# Mutating an antibody against NADH dehydrogenase subunit E

The target is NADH dehydrogenase subunit E from Rhodobacterales.

Target sequence: MIRHLAYPALIALMAAPASAAPITEDPEIKSVMIENMIVTELTSLCPGLAPRTRQVNAQAKSMLARITEKGYGADEVQALQDPAYLAELSRESDAFFAANGVEKRNTEAMCAFGKAQIAARSPLGKLMKNR

Starting antibody Fv, numbered sequentially along each chain: VH: QVQLVQSGAEVKKPGASVKVSCKASGYILPSDEFHWVRQAPGQGLEWMGRIYPVSGRTKYAPRLQDRVTMTRDTSTSTVYMELSSLRSEDTAVYYCARYIALFQSFYWGQGTTVTVSS VL: DVVMTQSPLSLPVTLGQPASISCKSSQSLLDEDTEAQIHWFQQRPGQSPRRLIYKDFSPFSGVPDRFSGSGSGTDFTLKISRVEAEDVGVYYCMQALGDLVTFGQGTRLEIK

The two are predicted to dock like this:
């Protein structure tokens, strides 16, 4: 007796589309990684700010679900830790703060920016809280 | 794959210091935490402390606070743990462990054996 | 200091049977967002520890489906639904609430 009940699940997994683009070029994954980097820079520098653990965890789970949906495997996920990619994300974080008129070496400006994001309930503000 | 490579085994005399290095194979994320954990022969895991390599902020276990120092060199993606005034009970395998919040994952180094004997 | 108490400390198990490891904390491990700040690690003989249970169960953790974690604010359980030979080792719980981290004493799992 051939066991056919497992075939539909295996076929569905095999039918998941292979991503045509490298994982490092996925804009939704990149956006999550940059956003997390910005939140961490704010909360590690500013004692009056803290990350919202549940929201940060939900963001991580959403990214992992996206990776699965796009058909990325373990090898592709490792590319998210490639030094060249991380340096690119760091440059985009710097550009984000510059575009908002925030000097990253200025703790007072970073704190004020983070608190304003919380007060505005911006996407970044939803990931942080006042301590 | 995230790889942590620790410095080699050390043999020290009581009263000396040891400095163990832990090199990460990738760019250190702002959200990274590096923990140092030791394990004496036949014993469990003992947390020694944590460093946030981007900010340089540290927190040490109270029992070790007076003797442990953790530092980093971001240009080489390396963190360090230095334990001073060594005693025979400091004989252990010393592990670094990297927590990457974005991936909700821990990665452990291979361990560094430190032997303190007269 | 938060104390983590594991039981049993030694756990002989017959192959194919379930195993359960308890970890109790001296205070609640729930953070302000009601997320438990606990992690489980496996240390096979002669190896570095590795994380068993991603805090919220990730499909990319590399941990087999037979491992599961459950618990409340102070009482946590690691379950292995069907023990295999490669499961031999010492299992640790770890709390990471606040600034200080502590491990349980470890549970040594052996095949009898």
């Amino acid at each position: 007796m051939i066991r056919h009940l497992a075939y539909p699940a295996l076929i569905a997994l095999m039918a998941a589309p292979a991503s045509a683009a490298p994982i490092t070029e996925d804009p939704e994954i990149k956006s999550v990684m940059i956003e997390n980097m910005i939140v961490t820079e704010l909360t590690s520098l500013c004692p009056g700010l803290a990350p919202r653990t549940r929201q940060v965890n939900a963001q991580a789970k959403s990214m992992l679900a996206r990776i699965t949906e796009k058909g990325y495997g373990a090898d592709e996920v490792q590319a998210l830790q490639d030094p060249a990619y991380l340096a690119e994300l760091s440059r985009e974080s710097d550009a984000f703060f510059a575009a908002n008129g925030v000097e990253k070496r200025n703790t007072e400006a970073m704190c004020a920016f983070g608190k304003a994001q919380i007060a505005a309930r911006s996407p970044l503000g939803k990931l942080m809280k006042n301590r | 794959q995230v790889q942590l490579v620790q410095s080699g085994a050390e043999v020290k005399k009581p009263g000396a210091s040891v400095k163990v290095s832990c090199k990460a194979s990738g760019y250190i994320l702002p959200s990274d935490e590096f923990h140092w954990v030791r394990q004496a022969p036949g014993q469990g895991l003992e947390w020694m402390g944590r460093i946030y390599p981007v900010s340089g902020r540290t927190k040490y276990a109270p029992r070790l606070q007076d003797r442990v120092t953790m530092t980093r060199d971001t240009s080489t993606s390396t963190v360090y743990m230095e334990l001073s005034s060594l005693r025979s009970e400091d004989t252990a395998v010393y592990y670094c462990a990297r927590y990457i919040a974005l991936f909700q994952s821990f990665y452990w180094g291979q361990g560094t054996t430190v032997t303190v004997s007269s | 200091d938060v104390v983590m108490t594991q039981s049993p400390l030694s756990l002989p198990v017959t192959l194919g049977q379930p195993a359960s490891i308890s970890c109790k904390s001296s205070q609640s491990l729930l953070d302000e967002d009601t997320e438990a700040q606990i992690h489980w690690f496996q240390q096979r003989p002669g190896q570095s520890p590795r994380r068993l249970i991603y805090k919220d169960f990730s499909p990319f953790s590399g941990v087999p489906d037979r491992f599961s974690g459950s618990g409340s604010g102070t009482d946590f359980t690691l379950k292995i639904s069907r023990v295999e030979a490669e499961d031999v080792g010492v299992y640790y719980c770890m709390q990471a609430l606040g600034d200080l981290v502590t491990f349980g004493q470890g549970t040594r799992l052996e095949i009898k």

All structures and binding effects here are computed estimates, untested by experiment.

## Heavy Y27W and Q104L

Heavy Tyr27 touches target Leu86 and hydrogen-bonds to Ser90, while heavy Gln104 bonds to target Asn57. What do Y27W and Q104L do?

Prediction: Binding is expected to stay about level, so the starting design remains the baseline. Trp27 meets target Pro83 and Ala87, perhaps offsetting the lost bonds, and Leu104 only grazes the target.

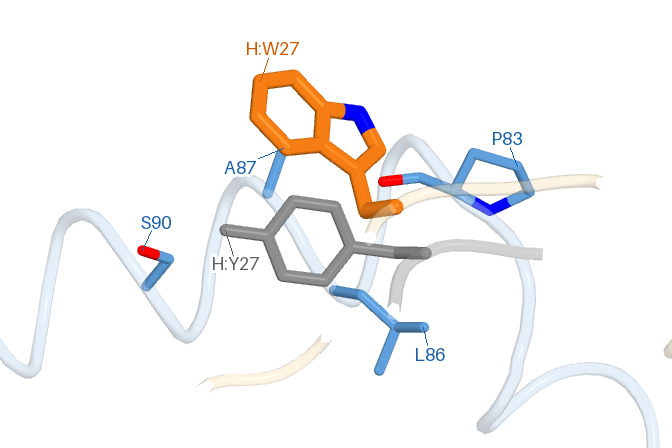
Heavy Y27W, old side chain gray and new orange, with target Pro83, Leu86, Ala87 and Ser90 in blue. The close-ups each come from a single predicted structure, whose polar contacts are dashed; only those that persist from model to model count as bonds in the text.

## Light Y54R and F60L

Light Tyr54 has no steady partner, and light Phe60 rests on target Ile67. How do Y54R and F60L fare?

Prediction: This mutant is predicted to diminish binding. Its placement is too uncertain to show why.

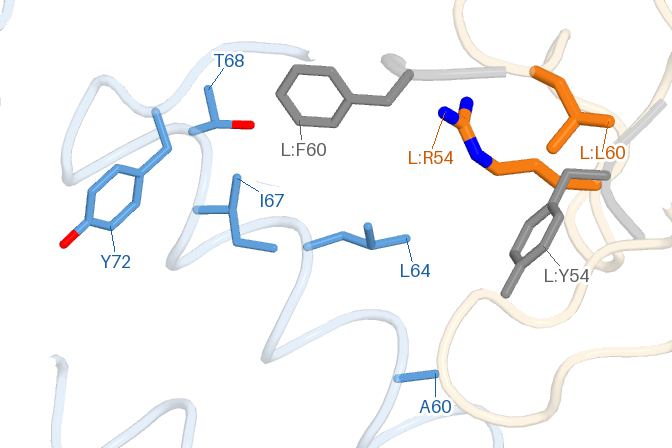
Light Y54R and F60L overlaid on the baseline pose, near target Leu64 and Ile67.

## Heavy G26I and light D33Q

Heavy Gly26 grazes target Pro83, and light Asp33 forms a salt bridge with target Arg52. What follows from G26I and D33Q?

Prediction: The pair is predicted to destabilize the complex. No reliable pose emerges, but neutral glutamine cannot keep a salt bridge, which may contribute.

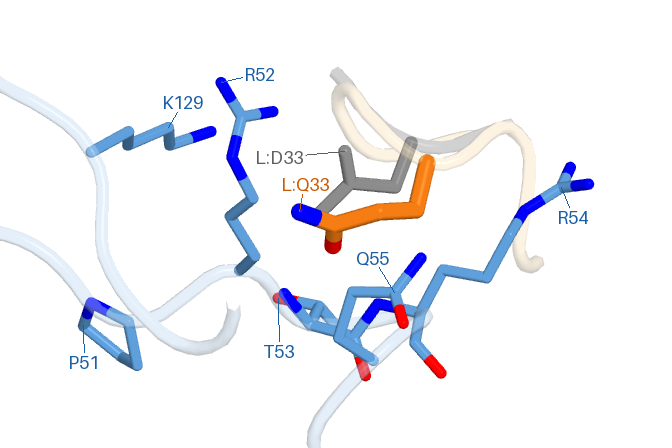
Light D33Q overlaid on the baseline pose, near target Arg52 and Arg54.

## Light D31Y and F60N

Light Asp31 hydrogen-bonds to target Thr53, and light Phe60 touches target Ile67. What happens with D31Y and F60N?

Prediction: They are predicted to diminish binding sharply. The geometry is unresolved, though losing both an acid and a hydrophobic contact could be responsible.

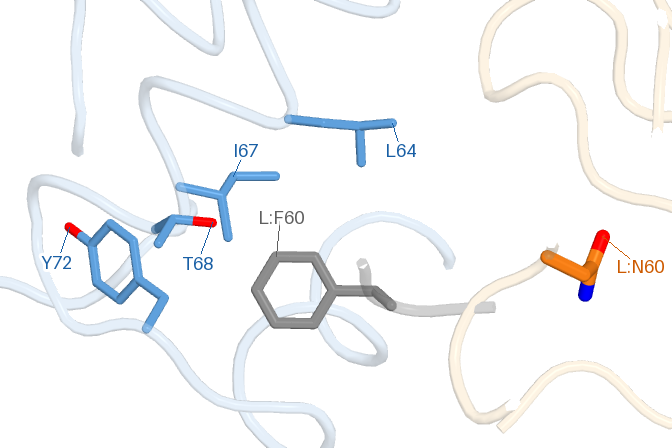
Light F60N overlaid on the baseline pose, near target Leu64 and Ile67.

## Light E32R and E35R

Light Glu32 and Glu35 pair with target Lys129 and Arg54, respectively. What if E32R and E35R reverse their charges?

Prediction: The reversal is predicted to destabilize the complex severely. Repulsion from those basic residues is plausible, although no dependable structure confirms it.

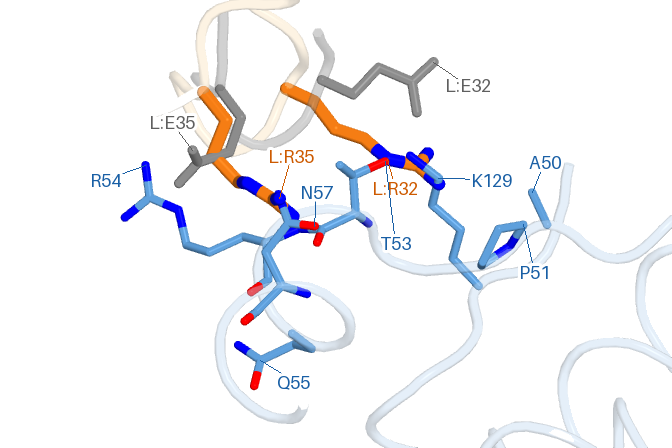
Light E32R and E35R overlaid on the baseline pose, near target Arg54 and Lys129.

## Heavy R57S and Q104F

Heavy Arg57 hydrogen-bonds to the backbone of target Ser44, and heavy Gln104 to target Asn57. Where do R57S and Q104F lead?

Prediction: Together they are predicted to diminish binding. With the pose uncertain, contacts offer no explanation.

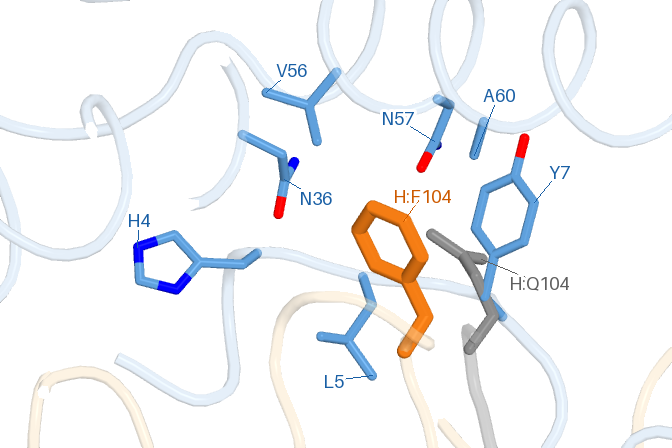
Heavy Q104F with target Asn36, Val56, Asn57 and Ala60.

## Heavy S31R and light E32Y

Heavy Ser31 sits against target Thr40, and light Glu32 pairs with target Lys129. How does the complex respond to S31R and E32Y?

Prediction: A large destabilization is predicted. The mutant cannot be placed reliably, so crowding at Thr40 and a lost salt bridge are only possible causes.

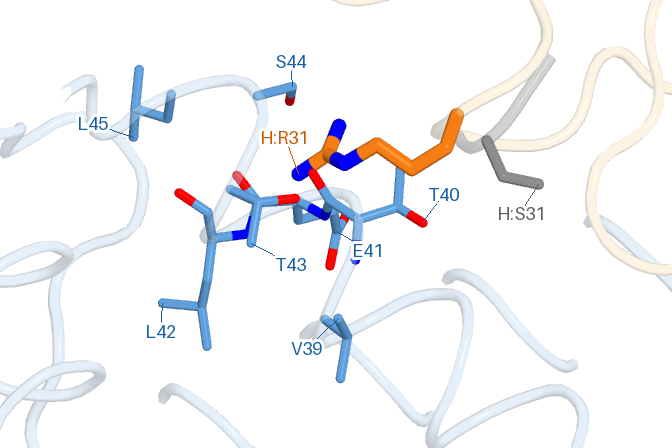
Heavy S31R overlaid on the baseline pose, near target Thr40 and Glu41.

## Light D33K and F60Q

Light Asp33 pairs with target Arg52, and light Phe60 contacts target Ile67. What comes of D33K and F60Q?

Prediction: These mutations are predicted to diminish binding greatly. The pose is unclear, but lysine may repel Arg52, and glutamine offers less hydrophobic surface.

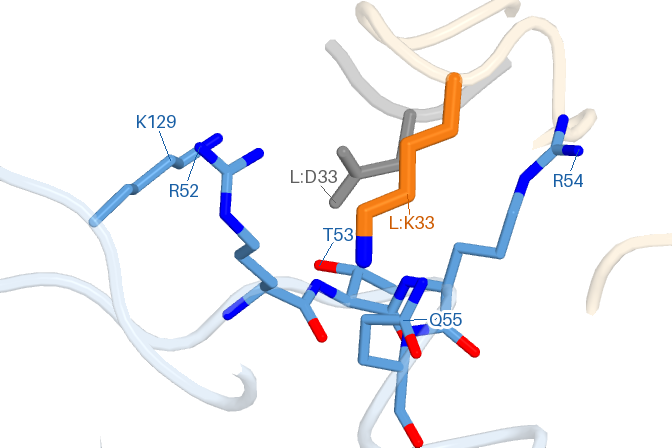
Light D33K overlaid on the baseline pose, near target Arg52 and Arg54.

## Heavy R57S and A101P

Heavy Arg57 bonds to target Ser44, whereas heavy Ala101 lacks a steady contact. What do R57S and A101P change?

Prediction: Modeled binding is essentially unchanged, and the baseline stays. Ser57 keeps the bond to the Ser44 backbone, which may explain the tolerance, while Pro101 brushes target Asn36 and Ala60.

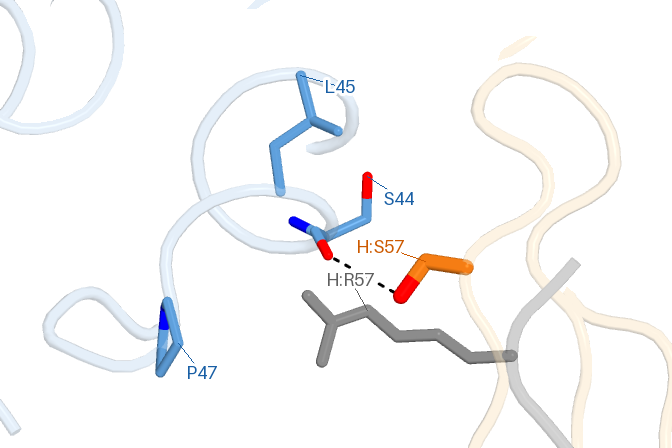
Heavy R57S with target Ser44, Leu45 and Pro47.

## Heavy A101P and Q104F

In heavy CDR3, Ala101 has no steady partner and Gln104 bonds to target Asn57. What if A101P accompanies Q104F?

Prediction: The combination is predicted to boost binding greatly and becomes the baseline. The pose shifts, with Pro101 resting on target Thr40 and heavy Ser31 hydrogen-bonding to it, though Phe104 finds no consistent contact. Neither mutation brings a gain alongside R57S, so they may reshape the loop jointly.

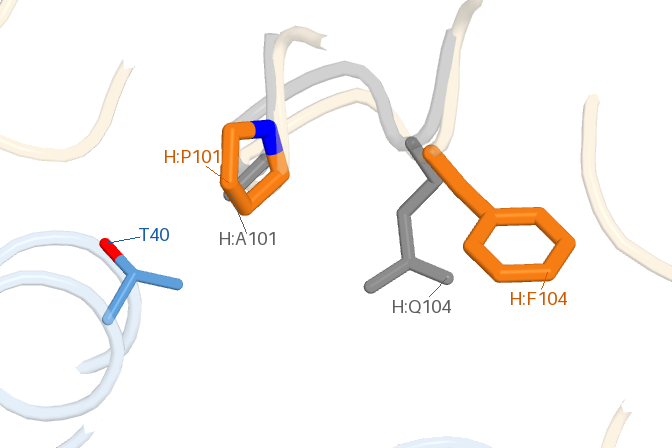
Heavy A101P and Q104F with target Thr40, the previous binder overlaid on the new pose.

## Heavy S31L and light P59W

Heavy Ser31 now bonds to target Thr40, and light Pro59 touches target Leu64. What do the bulkier S31L and P59W bring?

Prediction: They are predicted to destabilize the complex. The antibody binds in a different pose, with Leu31 on target Thr53 and Val56, and Trp59 on a patch including target Leu64 and Ile67. The new packing apparently cannot replace the earlier fit.

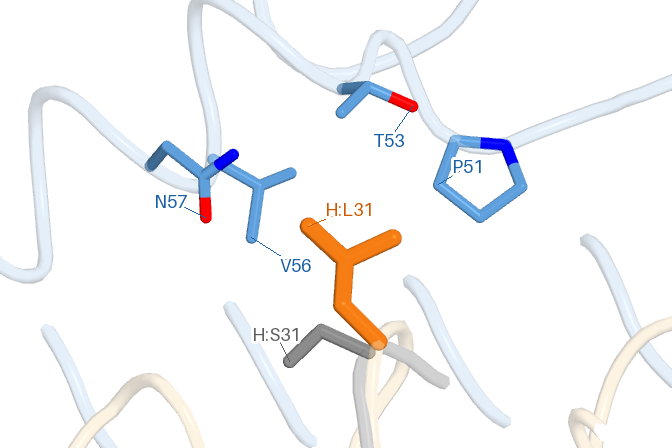
Heavy S31L with target Thr53 and Val56, the baseline overlaid on the new pose.

## Heavy P53Y and V54N

Neither Pro53 nor Val54 in heavy CDR2 steadily touches the target. Do P53Y and V54N matter?

Prediction: This mutant is predicted to stabilize the complex substantially, and both mutations join the baseline. Asn54 hydrogen-bonds to target Ser44, while Tyr53 has no steady partner. Heavy Arg57 also reaches target Pro47, and light Asp99 pairs with target Arg131, so the gain may be distributed.

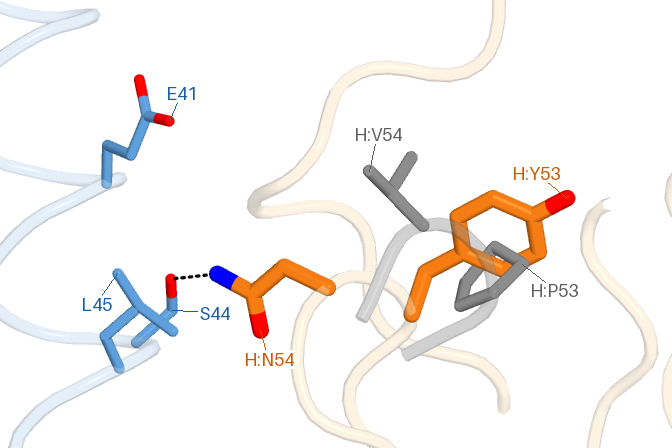
Heavy P53Y and V54N with target Glu41, Ser44 and Leu45.

## Heavy Y27V and F103Q

Heavy Tyr27 contacts target Pro83, Leu86, Ala87 and Ser90. Heavy Phe103 lies against target Met33, Leu80, Gln81 and Leu86. How do Y27V and F103Q compare?

Prediction: Binding is predicted to diminish steeply. In a shifted pose, Val27 only skims the target and Gln103 retains just Gln81, suggesting that lost hydrophobic packing is costly.

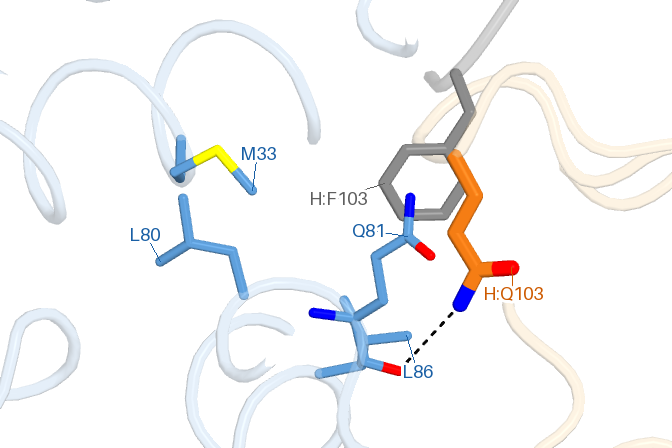
Heavy F103Q with target Met33, Leu80, Gln81 and Leu86.

## Light D33N and D56L

Light Asp33 and Asp56 form salt bridges with target Arg52 and Lys61, respectively. What if D33N and D56L neutralize them?

Prediction: Neutralization is predicted to destabilize the complex. The pose moves, leaving Asn33 in faint contact and Leu56 against Lys61. Asparagine nearly matches aspartate in shape, so charge probably matters.

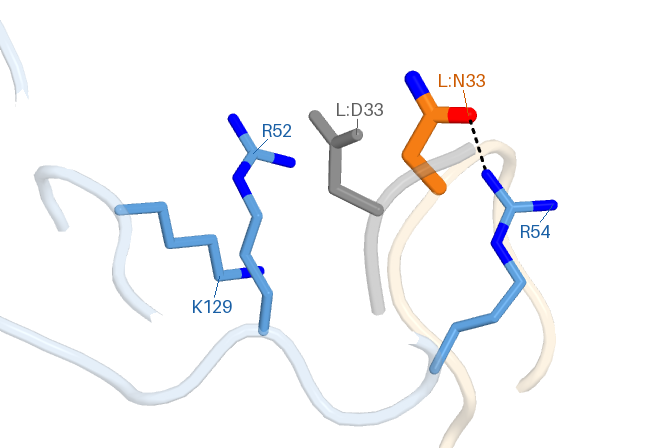
Light D33N with target Arg52, Arg54 and Lys129.

## Heavy S31A and P101A

Heavy Ser31 and Pro101 both touch target Thr40, the serine adding a hydrogen bond. What results from S31A and P101A?

Prediction: The alanines are predicted to diminish binding. Both still touch Thr40, but the bond disappears and the pose shifts. The hydroxyl, proline's rigidity or both may be missed.

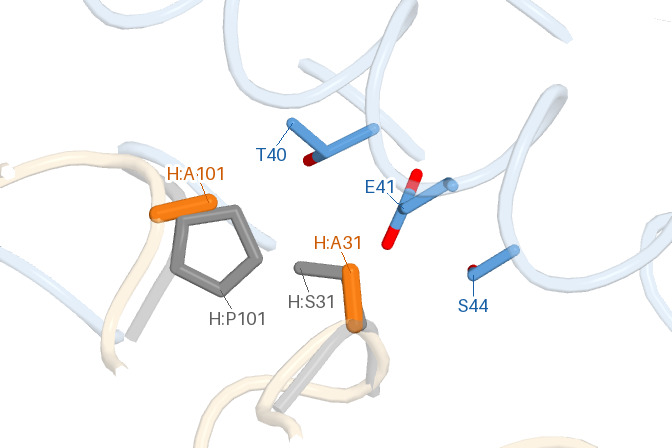
Heavy S31A and P101A with target Thr40, Glu41 and Ser44.

## Heavy Y27M and light L29R

Heavy Tyr27 lies along target Pro83, Leu86 and Ala87 and bonds to Ser90, while light Leu29 has no steady contact. What do Y27M and L29R do?

Prediction: The pair is predicted to boost binding and becomes the baseline. Flexible Met27 may fit Leu86 and Ala87 well, but the Ser90 bond is gone and Arg29 approaches the like-charged target Arg54. The contacts do not clearly explain the gain.

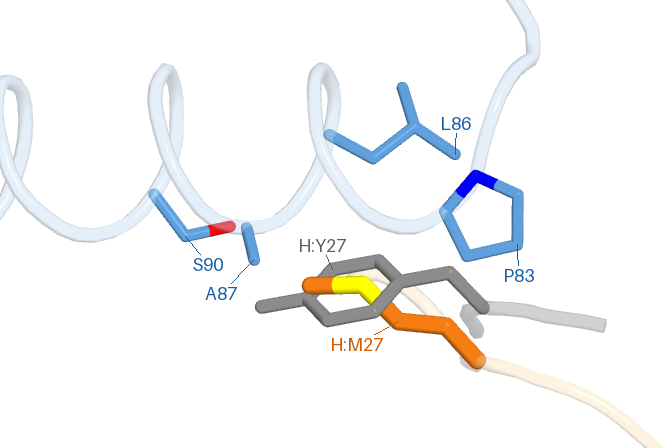
Heavy Y27M with target Pro83, Leu86, Ala87 and Ser90.

## What this target wants

The best design carries heavy Y27M, P53Y, V54N, A101P and Q104F with light L29R, and is predicted to bind far better than the start.

Final sequence: VH: QVQLVQSGAEVKKPGASVKVSCKASGMILPSDEFHWVRQAPGQGLEWMGRIYYNSGRTKYAPRLQDRVTMTRDTSTSTVYMELSSLRSEDTAVYYCARYIPLFFSFYWGQGTTVTVSS VL: DVVMTQSPLSLPVTLGQPASISCKSSQSRLDEDTEAQIHWFQQRPGQSPRRLIYKDFSPFSGVPDRFSGSGSGTDFTLKISRVEAEDVGVYYCMQALGDLVTFGQGTRLEIK

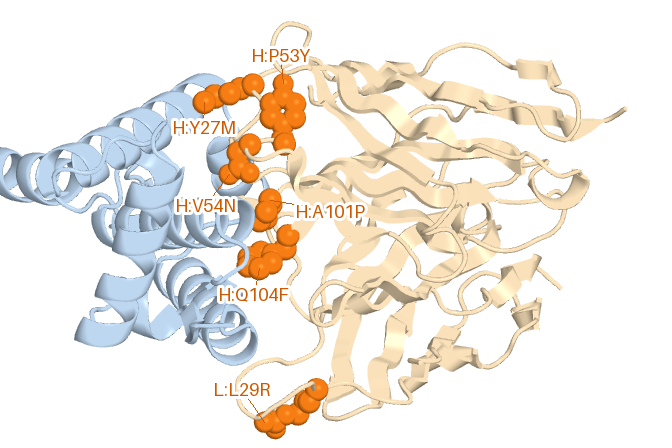
The final complex, target pale blue and antibody pale orange, with mutated side chains as orange spheres.

The predictions favor hydrophobic heavy-chain residues on the target's helices: Leu102 on target Met33 and Met37, Phe103 on target Met33, Leu80 and Leu86, and a sizable side chain at heavy 27. In the final model, heavy Phe104 also reaches target Val56 and Ala60. Around target Thr40 and Ser44, they favor compact hydrogen-bonding groups, heavy Ser31 and Asn54, together with rigid heavy Pro101.

On the light chain they favor acids facing basic residues. Light Asp31, Asp33, Asp56 and Asp99 pair with target Lys129, Arg52, Lys61 and Arg131, respectively.

They disfavor removing or reversing the negative charges of light CDR1, adding bulk at heavy 31 and making heavy 103 polar. Every mutant replacing light Phe60 also fares worse. Because all the mutations come in pairs, each single-position preference remains an inference.